# Editing an antibody Fv against a bacterial DUF5615 domain-containing protein

Target sequence: MNLRFLIDEDLPRSTAKMLAASGYGALDVRDIGLRGAKDREIFAYACQRNTVIVTADIGFASLGYLSFVSHAGIILLRLPAGISIKETNEILLLALRNLSGKEIANNIIVVDQRKIRIRRRKVR

Starting Fv: VH: EVQLVESGGGLVQPGGSLRLSCAASGYTFSTFGINWVRQAPGKGLEWVGWISLFFDSTTYAADFKRRFTFSLDTSKSTAYLQMNSLRAEDTAVYYCAKDDGDTDLDDDGGEVWGQGTLVTVSS VL: DIQMTQSPSSLSASVGDRVTITCSASQDISIFLNWYQQKPGKAPKVLIYFADSLESGVPSRFSGSGSGTDFTLTISSLQPEDFATYYCQQDLGEPLTFGQGTKVEIK

The two are predicted to dock like this:
């Protein structure tokens, strides 16, 4: 299963390029007319296209309807201010090598320099 | 079974140094971070910092950054806390704790803490 | 640094009581809030992560709620083994910080 990613505008443009070079499908929101879009608009687009959102925006973690809607997953990067573009991309790629599509789907994956954590969707 | 065992605590004079060990077993040491947390007698919990093999990174709380150093020996599955220039206010029980493993890579039994090792800094 | 303030600092309760402990963050921490239980002479034990996700093996009488700056730990029917000190801890930003603790004592 090839994972497909939608990269939020708070991440480097090179992030989508790095994922594409690594064999993933990847789009940047700035390249598909979603520049400045609200979190729910980005989420709706990703759901329709079964793509994983990659973002640094903690607002995605608190979206109340995540419990009720199937989605391909959200990867939230929690990295310190001042981190380099290179380090950001390396951390993301390293995390992806240690995750499966099953672990990502319907869940929020929180990645920082310390660990990978999975907030699992509560099943009704 | 996942276990963390701290050792190396004891009595030390102000200005002295001490090295704490956190020996880990029962999980893949290379996957998760090790946190150091301390608790002064009768007081609350204070995060000292963490070290991660997986992301090759460390962070220290500001008060410790110049005096404390984390390191790892992966061949021994052991994390170390080197404490220098110790002060009376560093008297505490020191815990190491591994973060919960949420990935399918390891079955690690959740967040695990050691039982702690007491450091007493006194003349 | 993100400051965490718990309320109350202590409380007395009887077995069977509903107990509520609150935790306030000095800034928006989204859902990045953990709850710990600590008994005398023991290491802390995580109860809840991501504000409302119950750790495996923790009894269902424990629950968490909140997001942003205000969070609540609830024990729906207090049991004898629940008399302990409870800490909230934010996991959004470094340094990781704990609340000052809430001691739950037998009445």
């Amino acid at each position: 299963m090839n994972l497909r990613f939608l990269i939020d505008e708070d991440l480097p443009r090179s992030t989508a390029k790095m994922l594409a070079a690594s064999g993933y499908g990847a789009l940047d929101v700035r390249d598909i007319g979603l520049r400045g879009a609200k979190d729910r608009e980005i989420f709706a687009y990703a759901c329709q296209r079964n793509t994983v959102i990659v973002t640094a925006d903690i607002g995605f973690a608190s979206l109340g309807y995540l419990s009720f809607v199937s989605h391909a997953g959200i990867i939230l990067l929690r990295l310190p201010a001042g981190i380099s573009i290179k380090e950001t991309n390396e951390i993301l790629l390293l995390a992806l090598r240690n995750l499966s599509g099953k672990e990502i789907a319907n869940n929020i994956i929180v990645v920082d320099q310390r660990k990978i954590r999975i907030r699992r969707r509560k099943v009704r | 079974e996942v276990q963390l065992v701290e050792s190396g605590g004891g009595l030390v004079q102000p200005g002295g140094s001490l090295r704490l060990s956190c020996a880990a077993s029962g999980y893949t040491f290379s996957t998760f971070g090790i946190n150091w947390v301390r608790q002064a007698p009768g007081k609350g919990l204070e995060w000292v910092g963490w070290i991660s093999l997986f992301f090759d990174s460390t962070t220290y709380a500001a008060d410790f950054k110049r005096r404390f150093t984390f390191s790892l020996d992966t061949s021994k599955s052991t994390a170390y806390l080197q404490m220098n220039s110790l002060r009376a206010e560093d008297t505490a029980v020191y815990y190491c704790a591994k973060d919960d493993g949420d990935t399918d890579l390891d079955d690690d039994g959740g967040e695990v803490w050691g039982q702690g090792t007491l450091v007493t800094v006194s003349s | 640094d993100i400051q965490m303030t718990q309320s109350p600092s202590s409380l007395s309760a009887s077995v069977g009581d509903r107990v509520t402990i609150t935790c306030s963050a000095s800034q928006d921490i989204s859902i990045f809030l953990n709850w710990y239980q600590q008994k005398p002479g023991k290491a802390p034990k995580v109860l809840i992560y991501f504000a409302d996700s119950l750790e495996s093996g923790v009894p269902s009488r424990f629950s968490g709620s909140g997001s942003g700056t205000d969070f609540t730990l609830t024990i729906s029917s207090l049991q004898p083994e629940d008399f302990a000190t409870y800490y909230c801890q934010q996991d959004l930003g470094e340094p990781l910080t704990f609340g000052q603790g809430t001691k739950v004592e037998i009445k």

The site centres on target strand and loop residues, including the basic Arg114, Lys115, Arg117 and Arg119. Nearby target helices supply hydrophobic Ile58, Ala61, Ile91 and Leu94. Numbering runs sequentially along each chain rather than following an antibody scheme. All structures and binding effects here are computed predictions, not laboratory measurements.

## Trial 1

Light-chain p.Phe50Leu/p.Asp52Leu alters CDR-L2. Phe50 lies against target Val110, Arg117, Ile118 and Arg119, while Asp52 forms salt bridges with target Arg119 and Lys122.

Predicted affinity is far lower, so the starting design remains the current lead. The model cannot place the variant reliably; losing an aromatic face and a complementary charge together may be why.

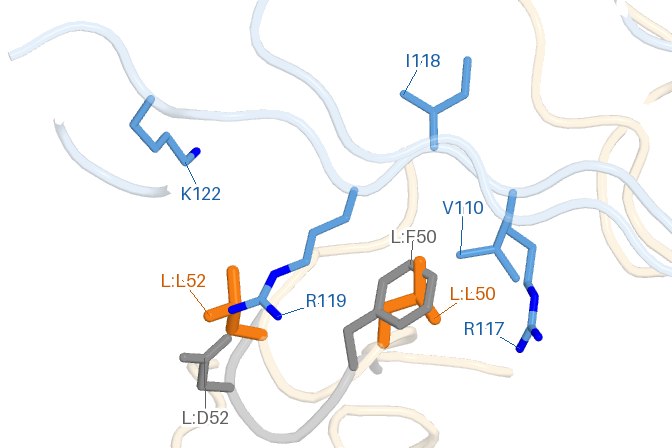
Light-chain p.Phe50Leu/p.Asp52Leu near target Arg117, Arg119 and Lys122, with old side chains gray, new ones orange and target residues blue. Only one of the repeated predictions is pictured each time, with dashes for its possible hydrogen bonds; some don't hold up in repeat predictions, and the text doesn't count them.

## Trial 2

In CDR-L1, light-chain p.Ser30Phe/p.Ile31Gln replaces a serine hydrogen-bonded to the backbone of target Ile58 and an isoleucine touching target Ala61, Ser62 and Arg119.

This variant is much less likely to bind, by the model. No dependable pose emerges, but phenylalanine may be too bulky here, or glutamine too polar.

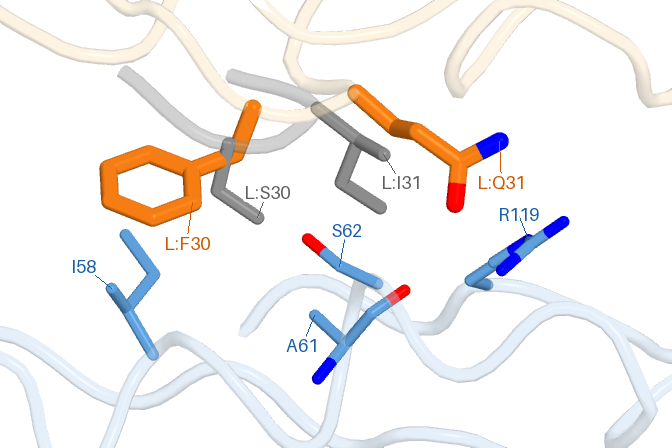
Light-chain p.Ser30Phe/p.Ile31Gln beside target Ile58, Ala61 and Ser62.

## Trial 3

Light-chain p.Tyr49Asn/p.Asp91Pro changes a framework tyrosine grazing target Arg117 and Ile118, and a CDR-L3 aspartate paired with target Arg114 and Lys115.

The result is a far poorer predicted binder, with uncertain placement. Proline removes the charge and could distort the loop, though the framework edit may also contribute.

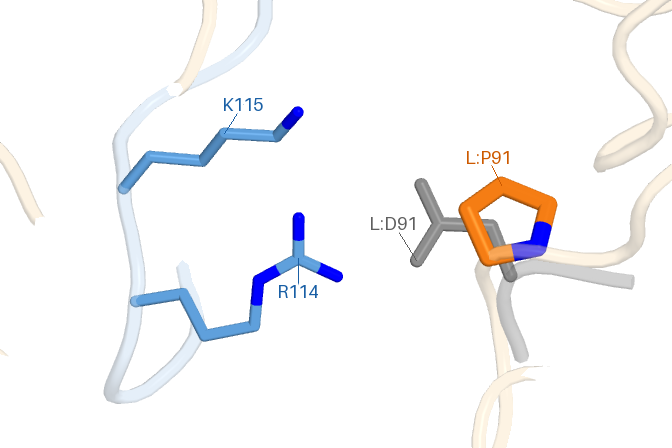
Light-chain p.Asp91Pro with target Arg114 and Lys115.

## Trial 4

Heavy-chain p.Gly33Thr adds a side chain in CDR-H1, where glycine scarcely reaches target Arg114.

Predicted affinity is higher, and this becomes the current lead. Threonine rests against target Arg114 and hydrogen-bonds to its backbone, probably filling unused space. Heavy-chain Asp102 also gains a backbone bond to target Ile116 while losing one to target Arg120.

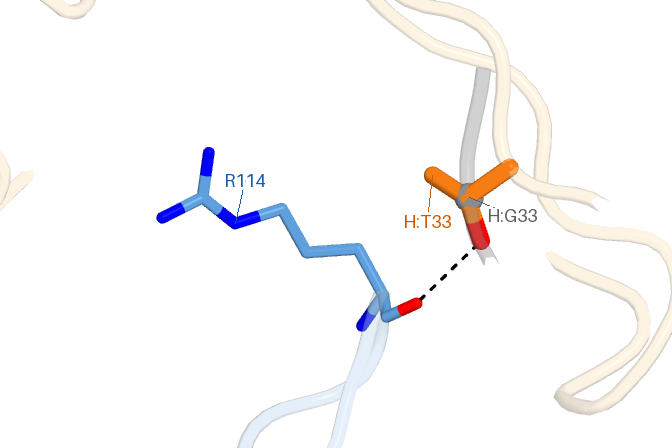
Heavy-chain p.Gly33Thr beside target Arg114.

## Trial 5

The edits are heavy-chain p.Asp104Glu/light-chain p.Ser53Glu. The CDR-H3 aspartate bonds through its backbone to target Glu103, despite their like charges; the CDR-L2 serine hydrogen-bonds to target Lys122.

The pair gives a better predicted binder and is carried forward. Heavy-chain Glu104 keeps both the bond and the like-charge neighbour, while light-chain Glu53 forms a salt bridge with target Arg119. That pairing plausibly helps, but neither edit is tested alone.

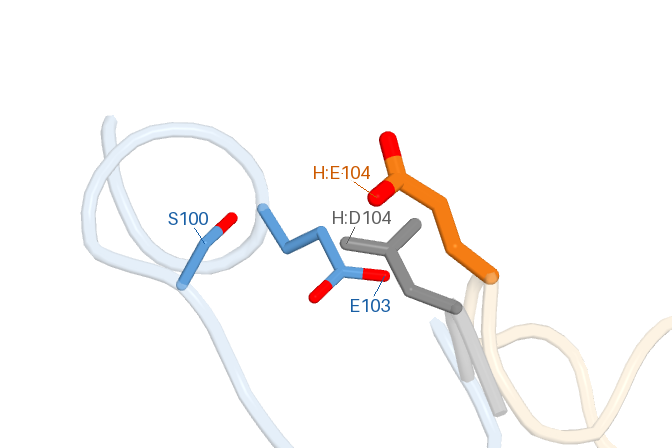
Heavy-chain p.Asp104Glu near target Ser100 and Glu103.

## Trial 6

Heavy-chain p.Asp99Thr/light-chain p.Ile31Asp replaces a CDR-H3 aspartate salt-bridged to target Arg114 and Lys115, and the CDR-L1 isoleucine touching target Ala61 and Arg119.

By the model, binding is much less likely than for the current lead. Without a trustworthy pose, one can only infer that an acid added elsewhere fails to replace the lost charge pairs and hydrophobic contact.

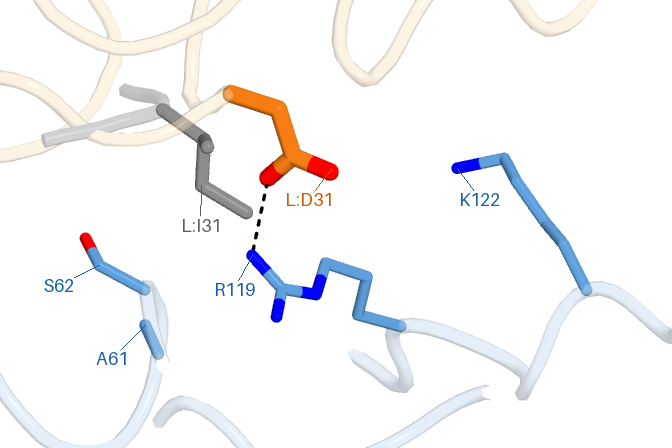
Light-chain p.Ile31Asp with target Ala61, Ser62 and Arg119.

## Trial 7

In heavy-chain p.Leu105Tyr/light-chain p.Ser30Ala, the outgoing CDR-H3 leucine touches target Asn98. The CDR-L1 serine touches target Ile58 and bonds to its backbone.

Predicted affinity rises, and both edits join the current lead. Tyrosine still meets target Asn98, and alanine meets target Ile58 without the hydrogen bond. That bond appears dispensable, but the contacts do not explain the gain.

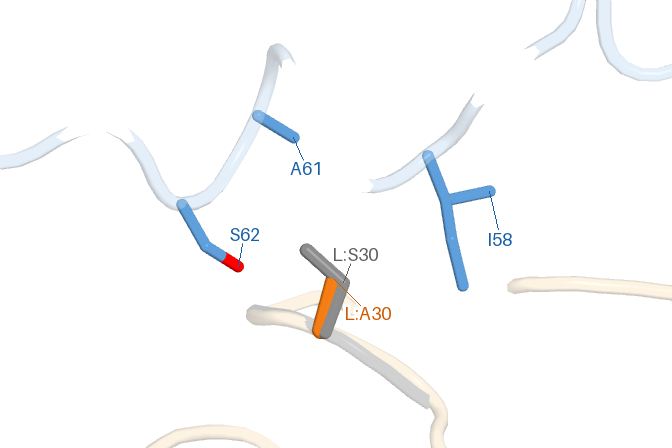
Light-chain p.Ser30Ala near target Ile58, Ala61 and Ser62.

## Trial 8

Light-chain p.Pro95Thr/p.Leu96Gln alters CDR-L3, where Pro95 has no lasting target contact and Leu96 only brushes target Arg114.

The variant is more likely to bind, by the model, and becomes the current lead. The new residues contact little themselves. However, heavy-chain Ser52 gains a bond to the backbone of target Arg114, and light-chain Phe32 settles against target Ile58, suggesting an indirect effect through loop shape.

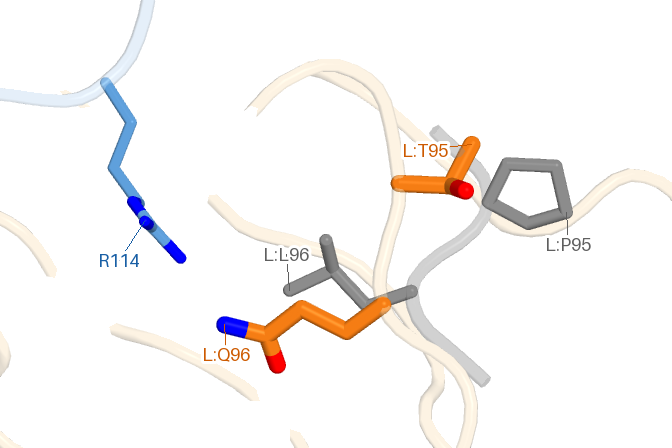
Light-chain p.Pro95Thr/p.Leu96Gln near target Arg114.

## Trial 9

Light-chain p.Phe32Tyr/p.Gly93Thr spans CDR-L1 and CDR-L3. Phe32 sits among target Ile58, Ala61, Leu76 and Val110; Gly93 skims target Arg78, Asp112 and Arg117.

Predicted affinity is much lower. Tyrosine bonds to the backbone of target Ile58 and touches target Arg78 but leaves the other three hydrophobic partners; threonine makes no stable contact. The tyrosine hydroxyl may suit this nonpolar patch poorly.

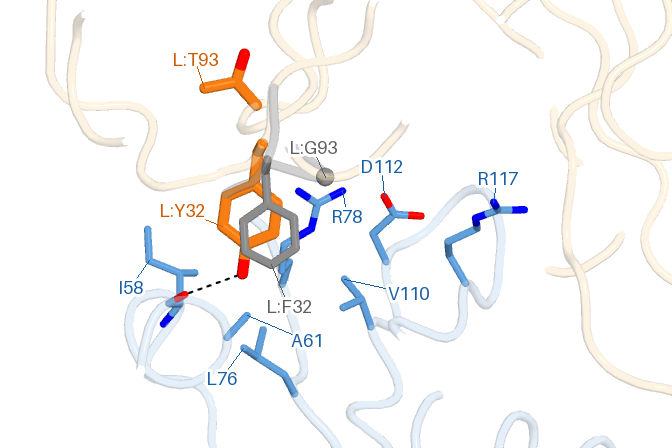
Light-chain p.Phe32Tyr/p.Gly93Thr with target Ile58, Leu76, Arg78 and Val110.

## Trial 10

Heavy-chain p.Ser52Asp changes the CDR-H2 serine that touches target Arg114 and hydrogen-bonds to its backbone.

This is a far poorer predicted binder. Aspartate stays against the arginine but loses the bond and forms no salt bridge, while heavy-chain Phe55 loses target Lys115 and Ile116. The position probably needs a small hydrogen-bond donor, which a carboxylate is not.

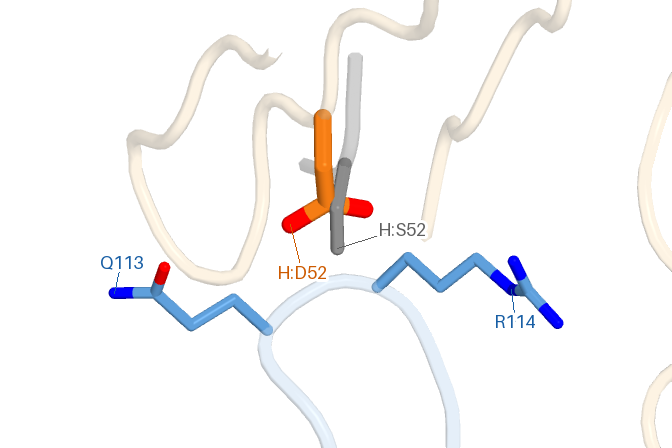
Heavy-chain p.Ser52Asp beside target Gln113 and Arg114.

## Trial 11

Heavy-chain p.Tyr105Leu/light-chain p.Leu92Ser reverts the tyrosine touching target Asn98 and shortens a CDR-L3 leucine that contacts target Ile58 and bonds through its backbone to target Arg78.

The model finds binding much less likely. The restored leucine still touches target Asn98. Serine keeps the backbone bond but loses target Ile58, and light-chain Glu94 loses its salt bridge to target Arg78. Reduced packing may matter, as may the reversion.

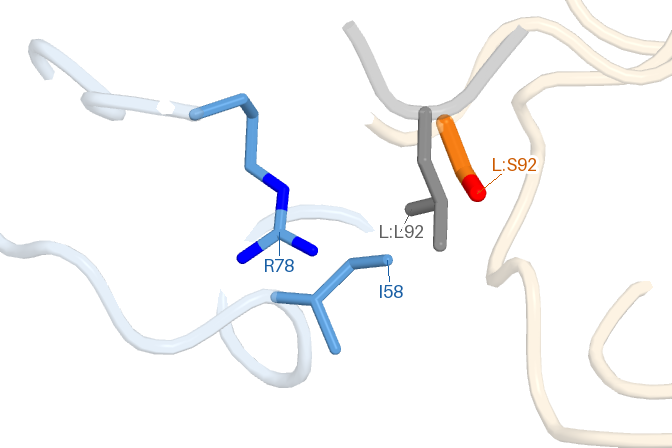
Light-chain p.Leu92Ser with target Ile58 and Arg78.

## Trial 12

Heavy-chain p.Ser57Asp/p.Thr103Ile replaces a CDR-H2 serine bonded to the backbone of target Gln113 and a CDR-H3 threonine resting on target Ile116.

Predicted affinity falls sharply. Both positions keep their partners, but heavy-chain Asp102 loses its backbone bond to target Ile116, and light-chain Glu94 loses target Arg78 and Leu79. The pair may shift how the whole Fv sits.

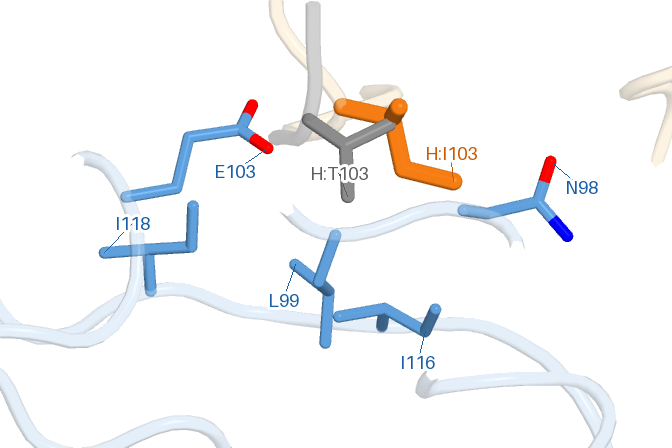
Heavy-chain p.Thr103Ile near target Ile116 and Ile118.

## Trial 13

Heavy-chain p.Ser52Tyr puts an aromatic ring in place of the serine bonded to the backbone of target Arg114.

The variant is a much poorer predicted binder. Tyrosine touches target Gln113 and Arg114 without that bond, and heavy-chain Phe54 and Phe55 lose contacts. Its hydroxyl likely sits too far out, so, like aspartate, it cannot do serine's job.

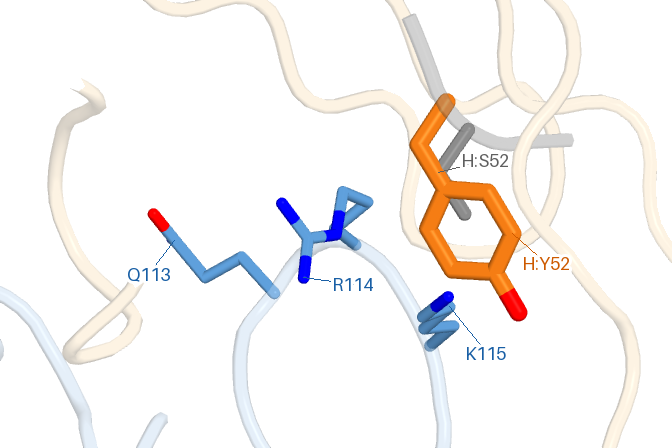
Heavy-chain p.Ser52Tyr with target Gln113, Arg114 and Lys115.

## Trial 14

Heavy-chain p.Thr33Tyr/p.Phe55Lys replaces the threonine bonded to target Arg114 and a CDR-H2 phenylalanine covering target Ile91, Leu94, Val111 and Gln113 through Ile116.

Predicted affinity is about unchanged, and the current lead stays. Tyrosine also bonds to target Arg114, lysine forms salt bridges with target Glu87 and Glu90, and heavy-chain Phe54 takes over packing on target Arg114 through Ile116. These gains may offset the missing phenylalanine and a lost bridge from heavy-chain Asp99 to target Arg114.

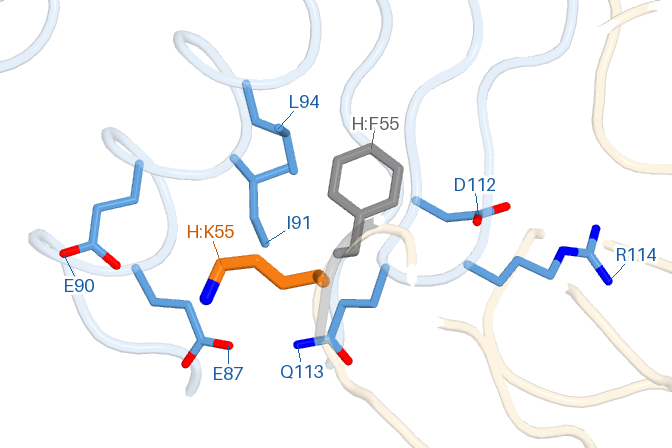
Heavy-chain p.Phe55Lys near target Glu87, Glu90, Ile91 and Gln113.

## Trial 15

Heavy-chain p.Ser57Glu/light-chain p.Phe32Asn changes the serine bonded to target Gln113 and the ring nestled among target Ile58, Ala61, Leu76 and Val110.

Binding is far less likely, by the model, and no reliable arrangement appears. Small, polar asparagine probably covers that patch badly, although glutamate may share responsibility.

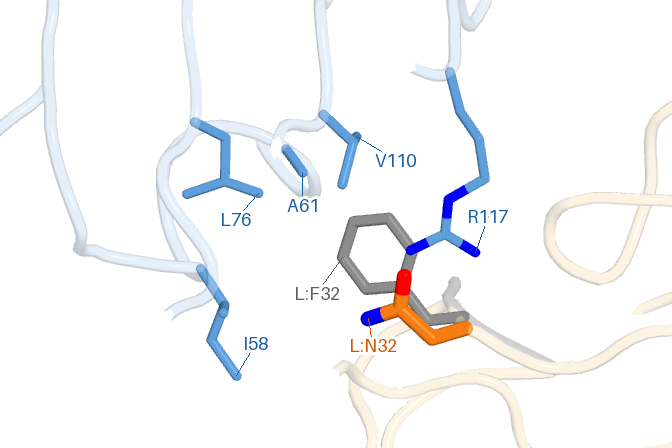
Light-chain p.Phe32Asn with target Ile58, Ala61, Leu76 and Val110.

## Trial 16

Light-chain p.Phe50Asp substitutes an acid for the ring lying along target Arg117, Ile118 and Arg119.

Predicted affinity is far below the current lead's. Aspartate does form a salt bridge with target Arg117, but the ring's packing disappears and heavy-chain Ser52 loses target Arg114. Arginines offer flat surfaces as well as charge, and here covering them seems more valuable.

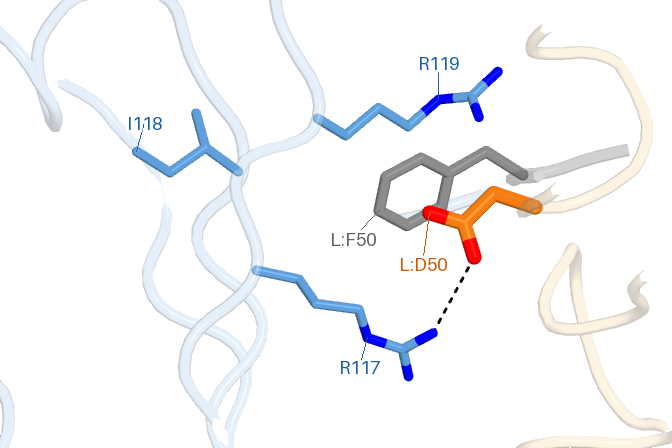
Light-chain p.Phe50Asp beside target Arg117, Ile118 and Arg119.

## The final design and what the predictions favor

The best design is that of trial 8, a far better predicted binder than the start. It carries heavy-chain p.Gly33Thr/p.Asp104Glu/p.Leu105Tyr and light-chain p.Ser30Ala/p.Ser53Glu/p.Pro95Thr/p.Leu96Gln.

Final Fv: VH: EVQLVESGGGLVQPGGSLRLSCAASGYTFSTFTINWVRQAPGKGLEWVGWISLFFDSTTYAADFKRRFTFSLDTSKSTAYLQMNSLRAEDTAVYYCAKDDGDTEYDDDGGEVWGQGTLVTVSS VL: DIQMTQSPSSLSASVGDRVTITCSASQDIAIFLNWYQQKPGKAPKVLIYFADELESGVPSRFSGSGSGTDFTLTISSLQPEDFATYYCQQDLGETQTFGQGTKVEIK

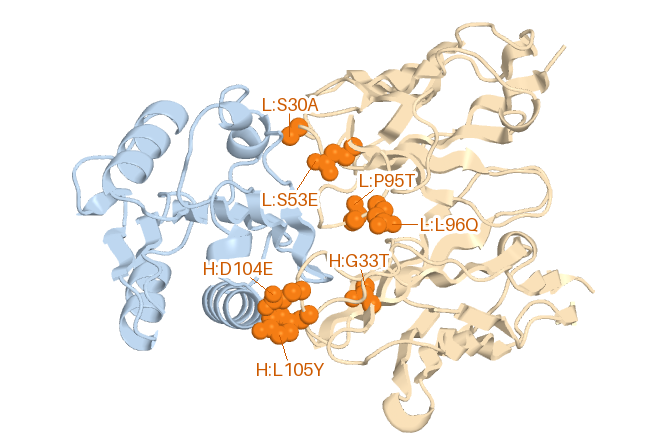
The final complex, with the target pale blue, the binder pale orange and side chains that differ from the start as orange spheres.

Single edits give the clearest guidance. The predictions favor small hydroxyl side chains, heavy-chain Thr33 and Ser52, against the backbone of target Arg114, and a ring over an acid at light-chain position 50.

Paired edits suggest, less directly, keeping light-chain Ile31, Phe32 and Leu92 hydrophobic and light-chain position 30 small around target Ile58 and Ala61. They also support acids at heavy-chain position 99 and light-chain positions 52, 53 and 91, facing the target's basic residues. Heavy-chain Phe55 packs broadly, yet appears replaceable when other contacts compensate.

The predictions argue against adding bulk or negative charge at heavy-chain position 52, and against trading hydrophobic packing for acids simply because the site is basic.